# A minibinder for the edge strand of methyltransferase-like protein 23

A tyrosine on the target's last strand stood out at this site, offering its backbone to a binder strand and its ring to a binder helix. The target was methyltransferase-like protein 23 from Panpulmonata, possibly a single domain of it. All structures here were computer models, and all effects on binding were predicted from them rather than measured.

Target sequence: MSTEKVTHTRFVFQDANSEDCLEVIIPEVAEESYGLYIWPCSPVLAQYVWQRRAYVKSKNVLEVGAGTALPGIVAAKCGATITLSDHIASPHCLDRCHQSAEVNGLSDVRVVGVTWGRVSQVLCDLKPLDLILASDCFYDTKDFEDVLMTMAFLLENNPNAEVWVSYQDRR

Starting binder, 67 residues: NMSKTARAMRELFPKGPKAADEFRRTGATSAVYEIGGVRLSVTRFRDDDDDDDDDDDMNLILVFRLV

A model of the two together, with the target as the first chain:
Amino acid sequence: MSTEKVTHTRFVFQDANSEDCLEVIIPEVAEESYGLYIWPCSPVLAQYVWQRRAYVKSKNVLEVGAGTALPGIVAAKCGATITLSDHIASPHCLDRCHQSAEVNGLSDVRVVGVTWGRVSQVLCDLKPLDLILASDCFYDTKDFEDVLMTMAFLLENNPNAEVWVSYQDRR
Amino acid sequence: NMSKTARAMRELFPKGPKAADEFRRTGATSAVYEIGGVRLSVTRFRDDDDDDDDDDDMNLILVFRLV
């Protein structure tokens, strides 16, 4: 990790019917480690957050499995209070969440480590949540069921919340 | 060891070409499902409006709510 070359990718979000646009910069690692690359479904969810920005404004939002945190950074730029989370055993992913926030001028973004599939006090203390974001990079992994259990727990403990998932449907 | 809600959510993730084709054919965007005593509202959005060549890799947005 310390020898890795970091590049910065610019994302621009815009509607067809608005002059509003949003630019977000995401640091990426340009090595063979695939856990630190932006996956295709992450920009899809980020675009949806931008499109729904009137709803997202002033909401309490948690991103699960944030990685580079593109959807969560967009939500924060749209006026949400964001908490970013990833697996507690992935300190490099948690560091990337902090770095993505800092590059985009967002101080004081909360980043938390969680264990998928387990109830944790840190998630309980985030109540009330309005929105849970998850870019699906865990489908067909060993973590899929545990991440589902975490999302279900969040819905049960925040019954007025929504979960927004981007998902790539493969054959 | 999965909760009832987690199992219901798992069942509602699309798998394979039949689910994708049904979404395309019907245009249905939202429904309420009851699975194992859990009621979930699911809304599905397809992020693919100009790609006719590759049906295998579609990006979807799923919105889940308890109801």

Binder residues 58 to 64 paired with the target strand running from Val163 through that tyrosine, Tyr167, to Asp169. The binder's first helix lay against the target helix spanning Phe144 to Glu156. Each mutant was made from, and compared with, the best binder so far, called the parent sequence.

## The helix and its neighbouring strand

The first mutant combined Met2Leu and Leu62Phe. Met2 had rested against target Glu145, Leu148 and Met149, while Leu62 shared a backbone hydrogen bond with target Val165. Predicted binding was reduced. Phe62 kept the bond, but Leu2 only grazed target Met149, and binder Phe13 lost target Phe144 and Leu148. Poorer packing along the target helix may explain the decline.

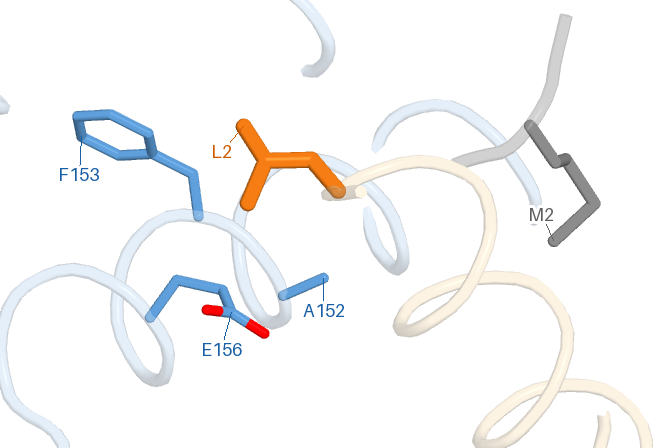
Met2Leu near target Ala152, Phe153 and Glu156, with the old binder laid onto the new pose, the old side chain gray, the new one orange and target residues blue. Dashes in these pictures mark polar contacts in a single prediction; the text goes by what most predictions agree on, which may be fewer bonds.

Arg10Glu, Leu60Glu and Leu66Ile came next. Arg10 had formed a salt bridge with target Glu145, Leu60 had paired with target Tyr167, and Leu66 had touched target Leu155. This set was expected to reduce affinity greatly. The binder shifted, Glu10 faced the like charge of Glu145, and Glu60 lost its backbone bond, although Ile66 gained one to target Val163. Repulsion and disrupted pairing were both plausible causes.

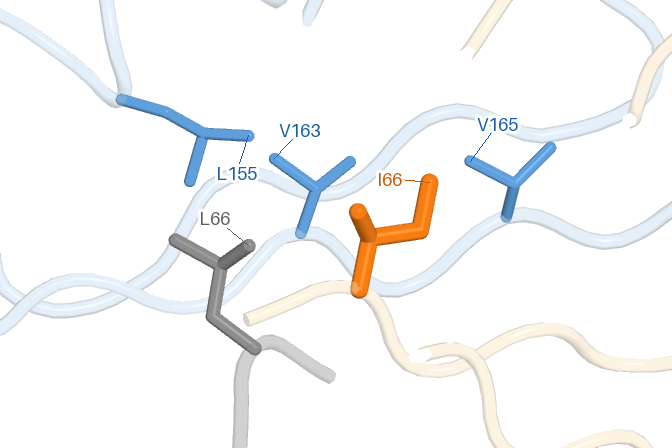
Leu66Ile near target Leu155, Val163 and Val165, with the old binder overlaid on the new pose.

Pro17Glu, Leu60Ile and Leu62His replaced residues that had contacted target Arg171, Tyr167 and Val165, respectively. Predicted binding was essentially unchanged, and the parent sequence stayed. Glu17 found no lasting partner, but Ile60 and His62 kept their backbone bonds, and His62 also hydrogen-bonded to Tyr167. The preserved pairing probably made these side chains acceptable.

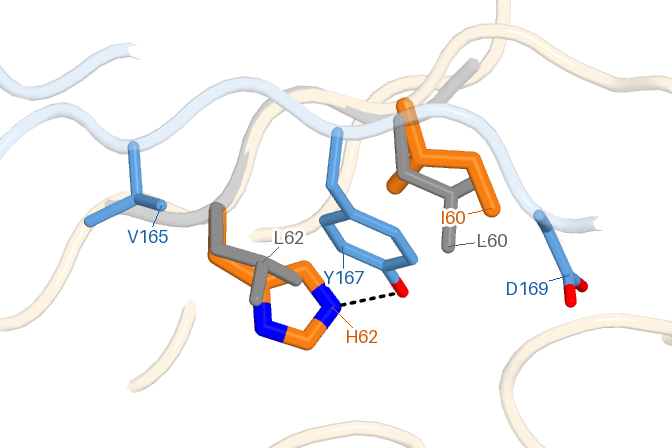
Leu60Ile and Leu62His beside target Val165, Tyr167 and Asp169.

## The loop, the strand and the surfaces on either side

Phe45Gly removed a loop ring that had leaned on target Tyr48, while Met58Ala shortened a residue whose backbone bonded to target Asp169. Predicted binding improved, and this mutant became the parent sequence. Ala58 kept the bond and Gly45 only brushed target Val44. In the binder helix, Phe13 gained target Tyr139 and Pro17 gained target Tyr167, as Lys15 and Pro14 gave up those partners. The contacts did not clearly explain the gain.

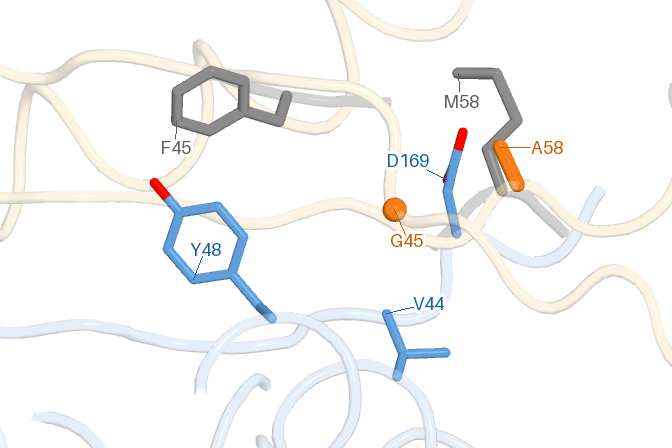
Met58Ala and Phe45Gly with target Val44, Tyr48 and Asp169.

Phe13Trp and Ile61Tyr altered both sides of the paired strands. Binder Phe13 had sat among target Phe138, Tyr139, Phe144, Val165 and Tyr167, and Ile61 against target Val44, Leu45, Tyr48 and Ser166. The pair was predicted to be severely damaging. Trp13 hydrogen-bonded to target Asp136 but kept only Phe144 of its aromatic neighbours, and Tyr61 retained only Tyr48. Either replacement may have been too bulky for its place.

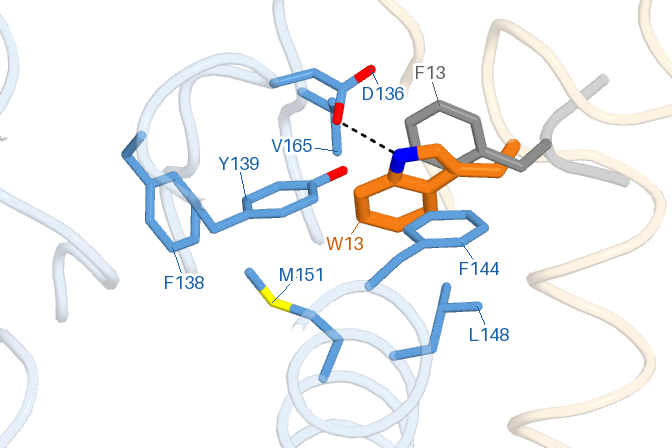
Phe13Trp among target Asp136, Phe138, Tyr139, Phe144, Leu148, Met151 and Val165.

Another mutant joined Asn59Gln, at a residue touching target Val44, with Ile61Leu on the patch around target Leu45. By the model, it was far less likely to bind. Gln59 kept Val44 and reached target Gln168, whereas Leu61 held target Leu45 and Tyr48 but lost Val44 and Ser166. Isoleucine branches close to the backbone, which suits strands and perhaps fitted this patch, though Gln59 could have shared the blame.

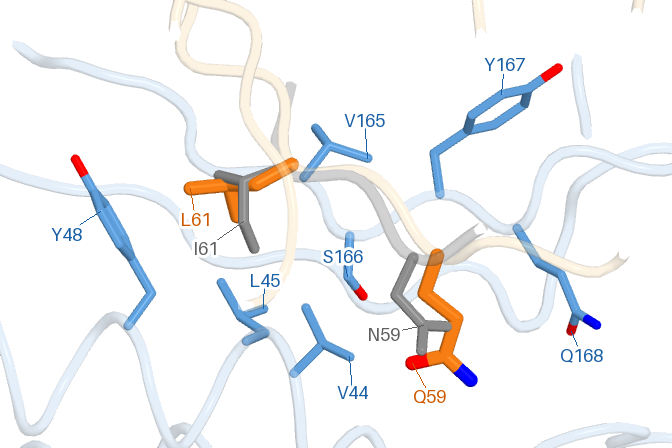
Ile61Leu and Asn59Gln with target Val44, Leu45, Tyr48, Ser166 and Gln168.

Asp48Pro, Ala58Ile and Leu66Asn were tried together. Asp48 had lacked a stable partner, Ala58 had paired with target Asp169, and Leu66 had lain against target Leu155 and Pro159. The combination was expected to enhance affinity and was carried forward as the parent sequence. Pro48 settled against the target's Phe13, Pro43 and Gln47, Ile58 kept the pairing, and Asn66 hydrogen-bonded to the backbone of Leu155 and Pro159. Binder Arg24 also gained a bond to the Asp169 backbone. A stiffer, better-packed loop may have contributed, but no mutation was tested alone.

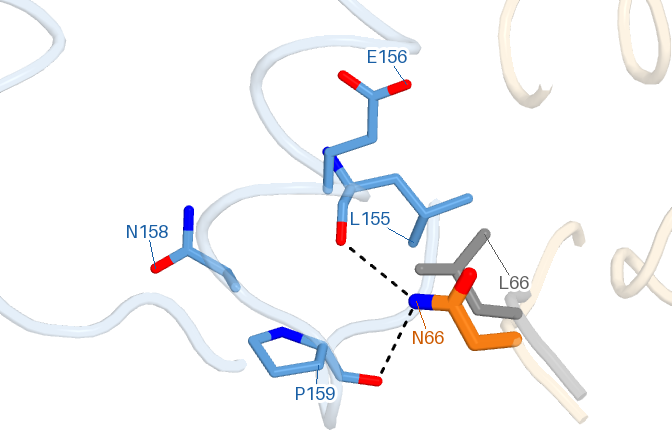
Leu66Asn beside target Leu155, Glu156, Asn158 and Pro159.

Pro17Val changed a contact with target Tyr167, and Gly45Phe restored the ring where glycine had skimmed target Val44. The model rated binding about equally likely, so neither was kept. Val17 still met Tyr167, and Phe45 spread across target Val44, Gln47, Tyr48 and Gln51. Losses elsewhere, including binder Pro48's contact with target Phe13, may have offset the added packing.

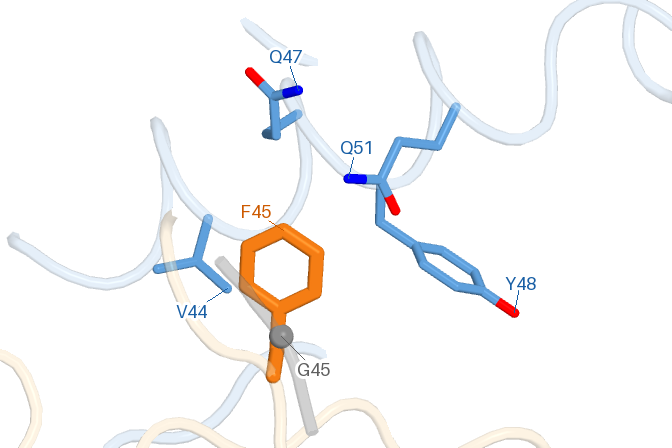
Gly45Phe against target Val44, Gln47, Tyr48 and Gln51.

## The hydrophobic face between helix and strand

Phe13Leu, Asp57Phe and Val63Ile followed. Binder Phe13 had touched target Tyr139, Phe144, Leu148 and Met151, Asp57 had met target Gln168, Arg170 and Arg171, and Val63 had covered target Glu162 and Trp164. The mutations were predicted to be tolerated, without a gain, and were not retained. Leu13 nestled among target Phe138, Tyr139 and Phe144, Phe57 lost the hydrogen bond to Arg171, and Ile63 added target Tyr48. Position 13 apparently did not require a ring in this setting.

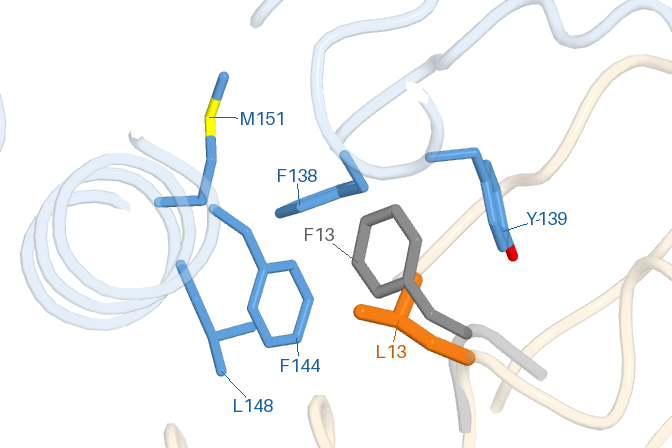
Phe13Leu among target Phe138, Tyr139, Phe144, Leu148 and Met151.

Met9Val shortened a side chain lying on target Leu148, Met151 and Ala152. It came with Asp47Asn and Arg65Glu, at residues making only glancing contacts around target Val44 and Glu162, respectively. Predicted affinity held roughly level, leaving the parent sequence in place. Val9 kept Leu148 and Ala152, Asn47 packed against Val44, and Glu65 sat near the like charge of Glu162. A smaller hydrophobic residue seemed sufficient at position 9.

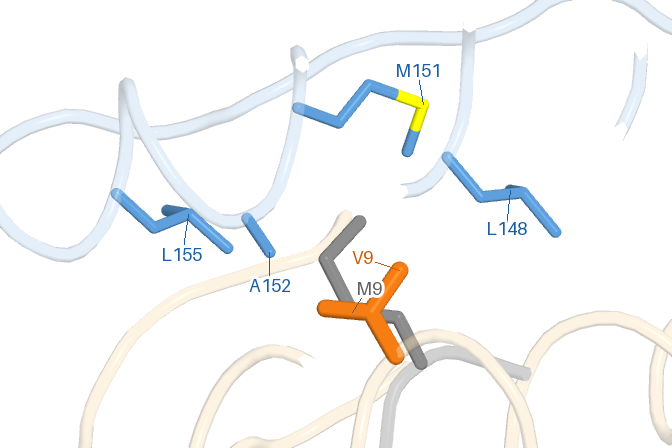
Met9Val facing target Leu148, Met151, Ala152 and Leu155.

The next mutant carried Phe13Tyr, Arg24Ala and Phe64Pro. Binder Phe13 had occupied the pocket by target Phe144, Arg24 had made a salt bridge with target Asp169, and Phe64 had paired with target Val163 while touching Val165. Predicted binding fell sharply, and the model could not place the binder reliably. Proline lacks the amide hydrogen used in strand pairing, making it a likely culprit, but a buried hydroxyl or the missing salt bridge could also have mattered.

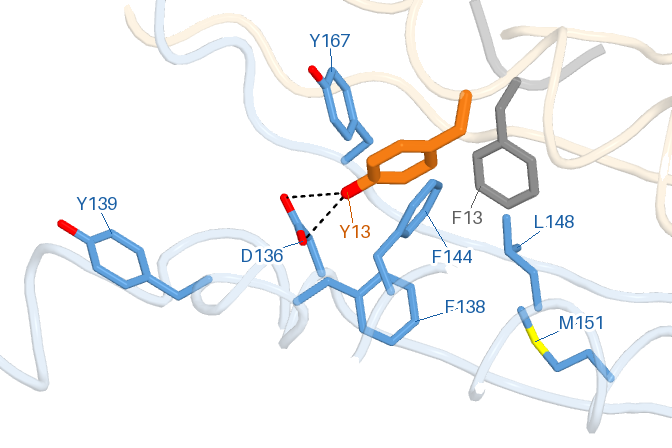
Phe13Tyr with target Asp136, Phe138, Tyr139, Phe144, Leu148, Met151 and Tyr167.

Pro17Ala, Arg46Lys and Phe64Trp changed residues that had, in turn, touched target Tyr167, hydrogen-bonded to target Gln47 and paired with target Val163. They were expected neither to help nor to hurt, and were set aside. Ala17 stayed on Tyr167, Lys46 lost the hydrogen bond, and Trp64 kept both pairing and packing with Val163. Position 64 appeared to have room for a larger aromatic group.

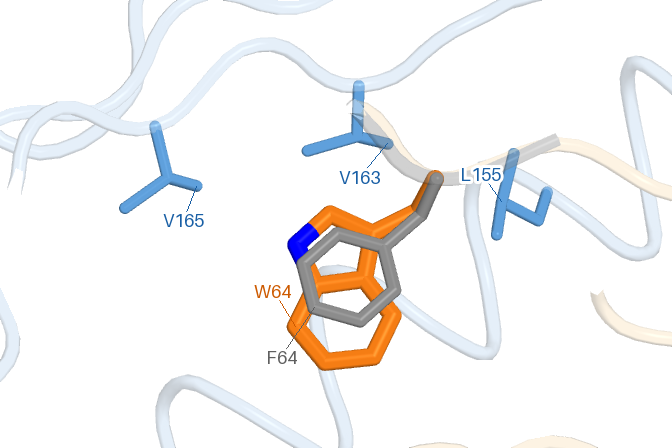
Phe64Trp beside target Leu155, Val163 and Val165.

## The rim of the site

Arg46Tyr, Leu60His and Asn66Asp affected, respectively, the bond to target Gln47, the contact with target Tyr167 and the bonds to the backbone of target Leu155 and Pro159. Together they were expected to hurt binding badly. His60 stayed paired with Tyr167, but Tyr46 and Asp66 made only faint contacts. Unlike asparagine, charged aspartate cannot donate side-chain hydrogen bonds, and its charge may have been unwelcome near backbone carbonyls. The polarity of His60 was another possible cost.

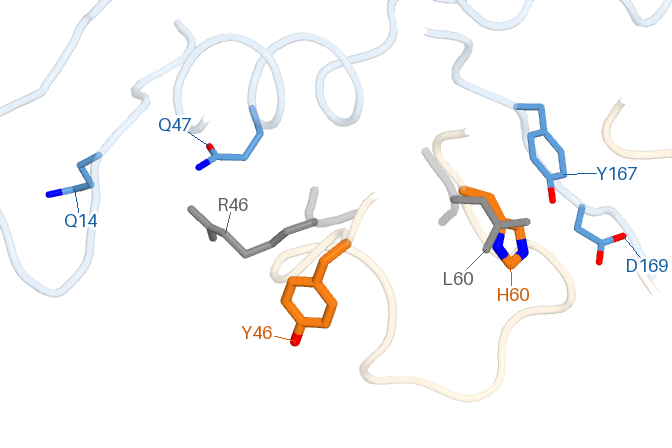
Leu60His and Arg46Tyr with target Gln14, Gln47, Tyr167 and Asp169.

Ser3Asn, Asp56Asn and Asn66Leu replaced residues hydrogen-bonded to the target: Ser3 to Glu156, Asp56 to Arg171, and Asn66 to Leu155 and Pro159. No clear change in binding was predicted, and the parent sequence stood. Asn3 lost its bond, Asn56 kept its backbone pairing, and Leu66 lay against target Leu155, Glu156 and Pro159. Nonpolar packing could apparently stand in for hydrogen bonding at position 66.

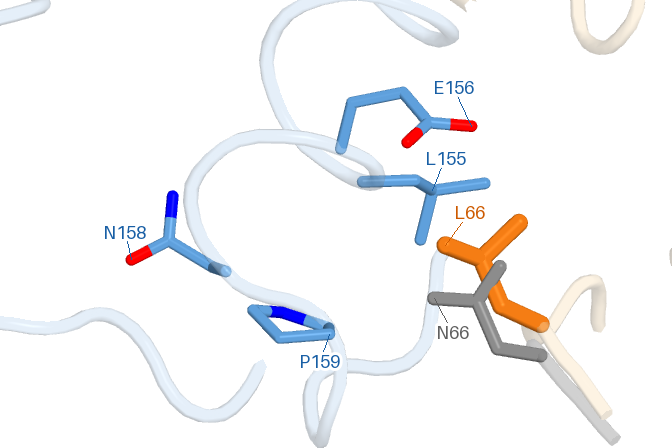
Asn66Leu beside target Leu155, Glu156, Asn158 and Pro159.

## The middle of the helix and strand

Met9Asp, Arg46Met and Leu62Gln formed one mutant. Met9 had covered target Leu148, Met151 and Ala152, Arg46 had bonded to target Gln47, and Leu62 had paired with target Val165. The model made binding much less likely and gave no trustworthy arrangement of the complex. A charge on that hydrophobic stretch of target helix was a plausible cause, although the other mutations could not be excluded.

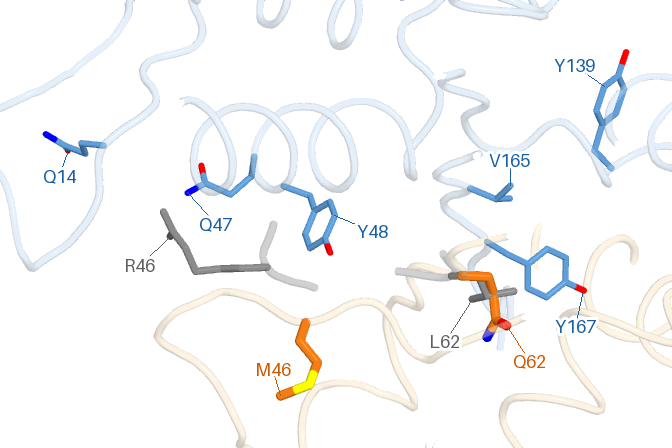
Leu62Gln and Arg46Met with target Gln14, Gln47, Tyr48, Tyr139, Val165 and Tyr167.

Arg10Phe, Asp57Glu and Phe64His changed the salt-bridge partner of target Glu145, a residue bonded to the backbone of target Arg171, and the ring over target Val163 and Val165. Predicted binding was greatly reduced. Phe10 packed along the target helix without the salt bridge, Glu57 traded its bond for a salt bridge to target Arg170, and His64 kept its pairing but lost its packing. The losses at positions 10 and 64 probably outweighed the new contacts.

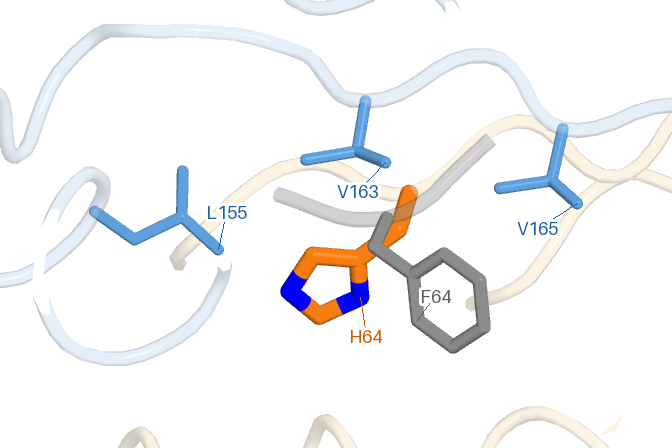
Phe64His beside target Leu155, Val163 and Val165.

## The interface as a whole

The best design was the parent sequence established by Asp48Pro, Ala58Ile and Leu66Asn. It differed from the start by Phe45Gly, Asp48Pro, Met58Ile and Leu66Asn, and its predicted binding was greatly improved overall.

Final binder: NMSKTARAMRELFPKGPKAADEFRRTGATSAVYEIGGVRLSVTRGRDPDDDDDDDDDINLILVFRNV

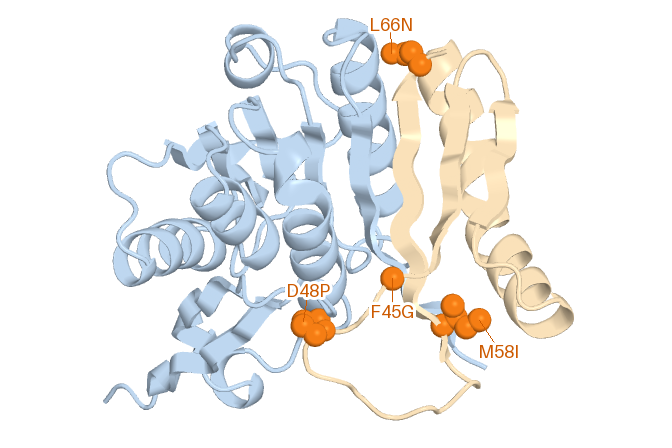
The whole final complex, with the target pale blue, the binder pale orange and side chains that differ from the start as orange spheres.

The predictions favored a binder strand whose positions 58, 60, 62 and 64 paired with target Asp169, Tyr167, Val165 and Val163. Its preferred side chains were leucine or isoleucine at 60, isoleucine at 61 and a large hydrophobic ring at 64. On the binder helix, they favored methionine or valine at 9, phenylalanine or leucine at 13, and arginine at 10 opposite target Glu145. At the binder's edges, proline at 48 accompanied a predicted gain, and either asparagine or leucine served at 66.

Because every mutant carried several mutations, these preferences remained inferences. With that caution, the predictions argued against acidic residues at binder positions 9, 10, 60 and 66, rings larger than phenylalanine at 13, leucine or tyrosine at 61, histidine at 60 or 64, and proline within the paired strand.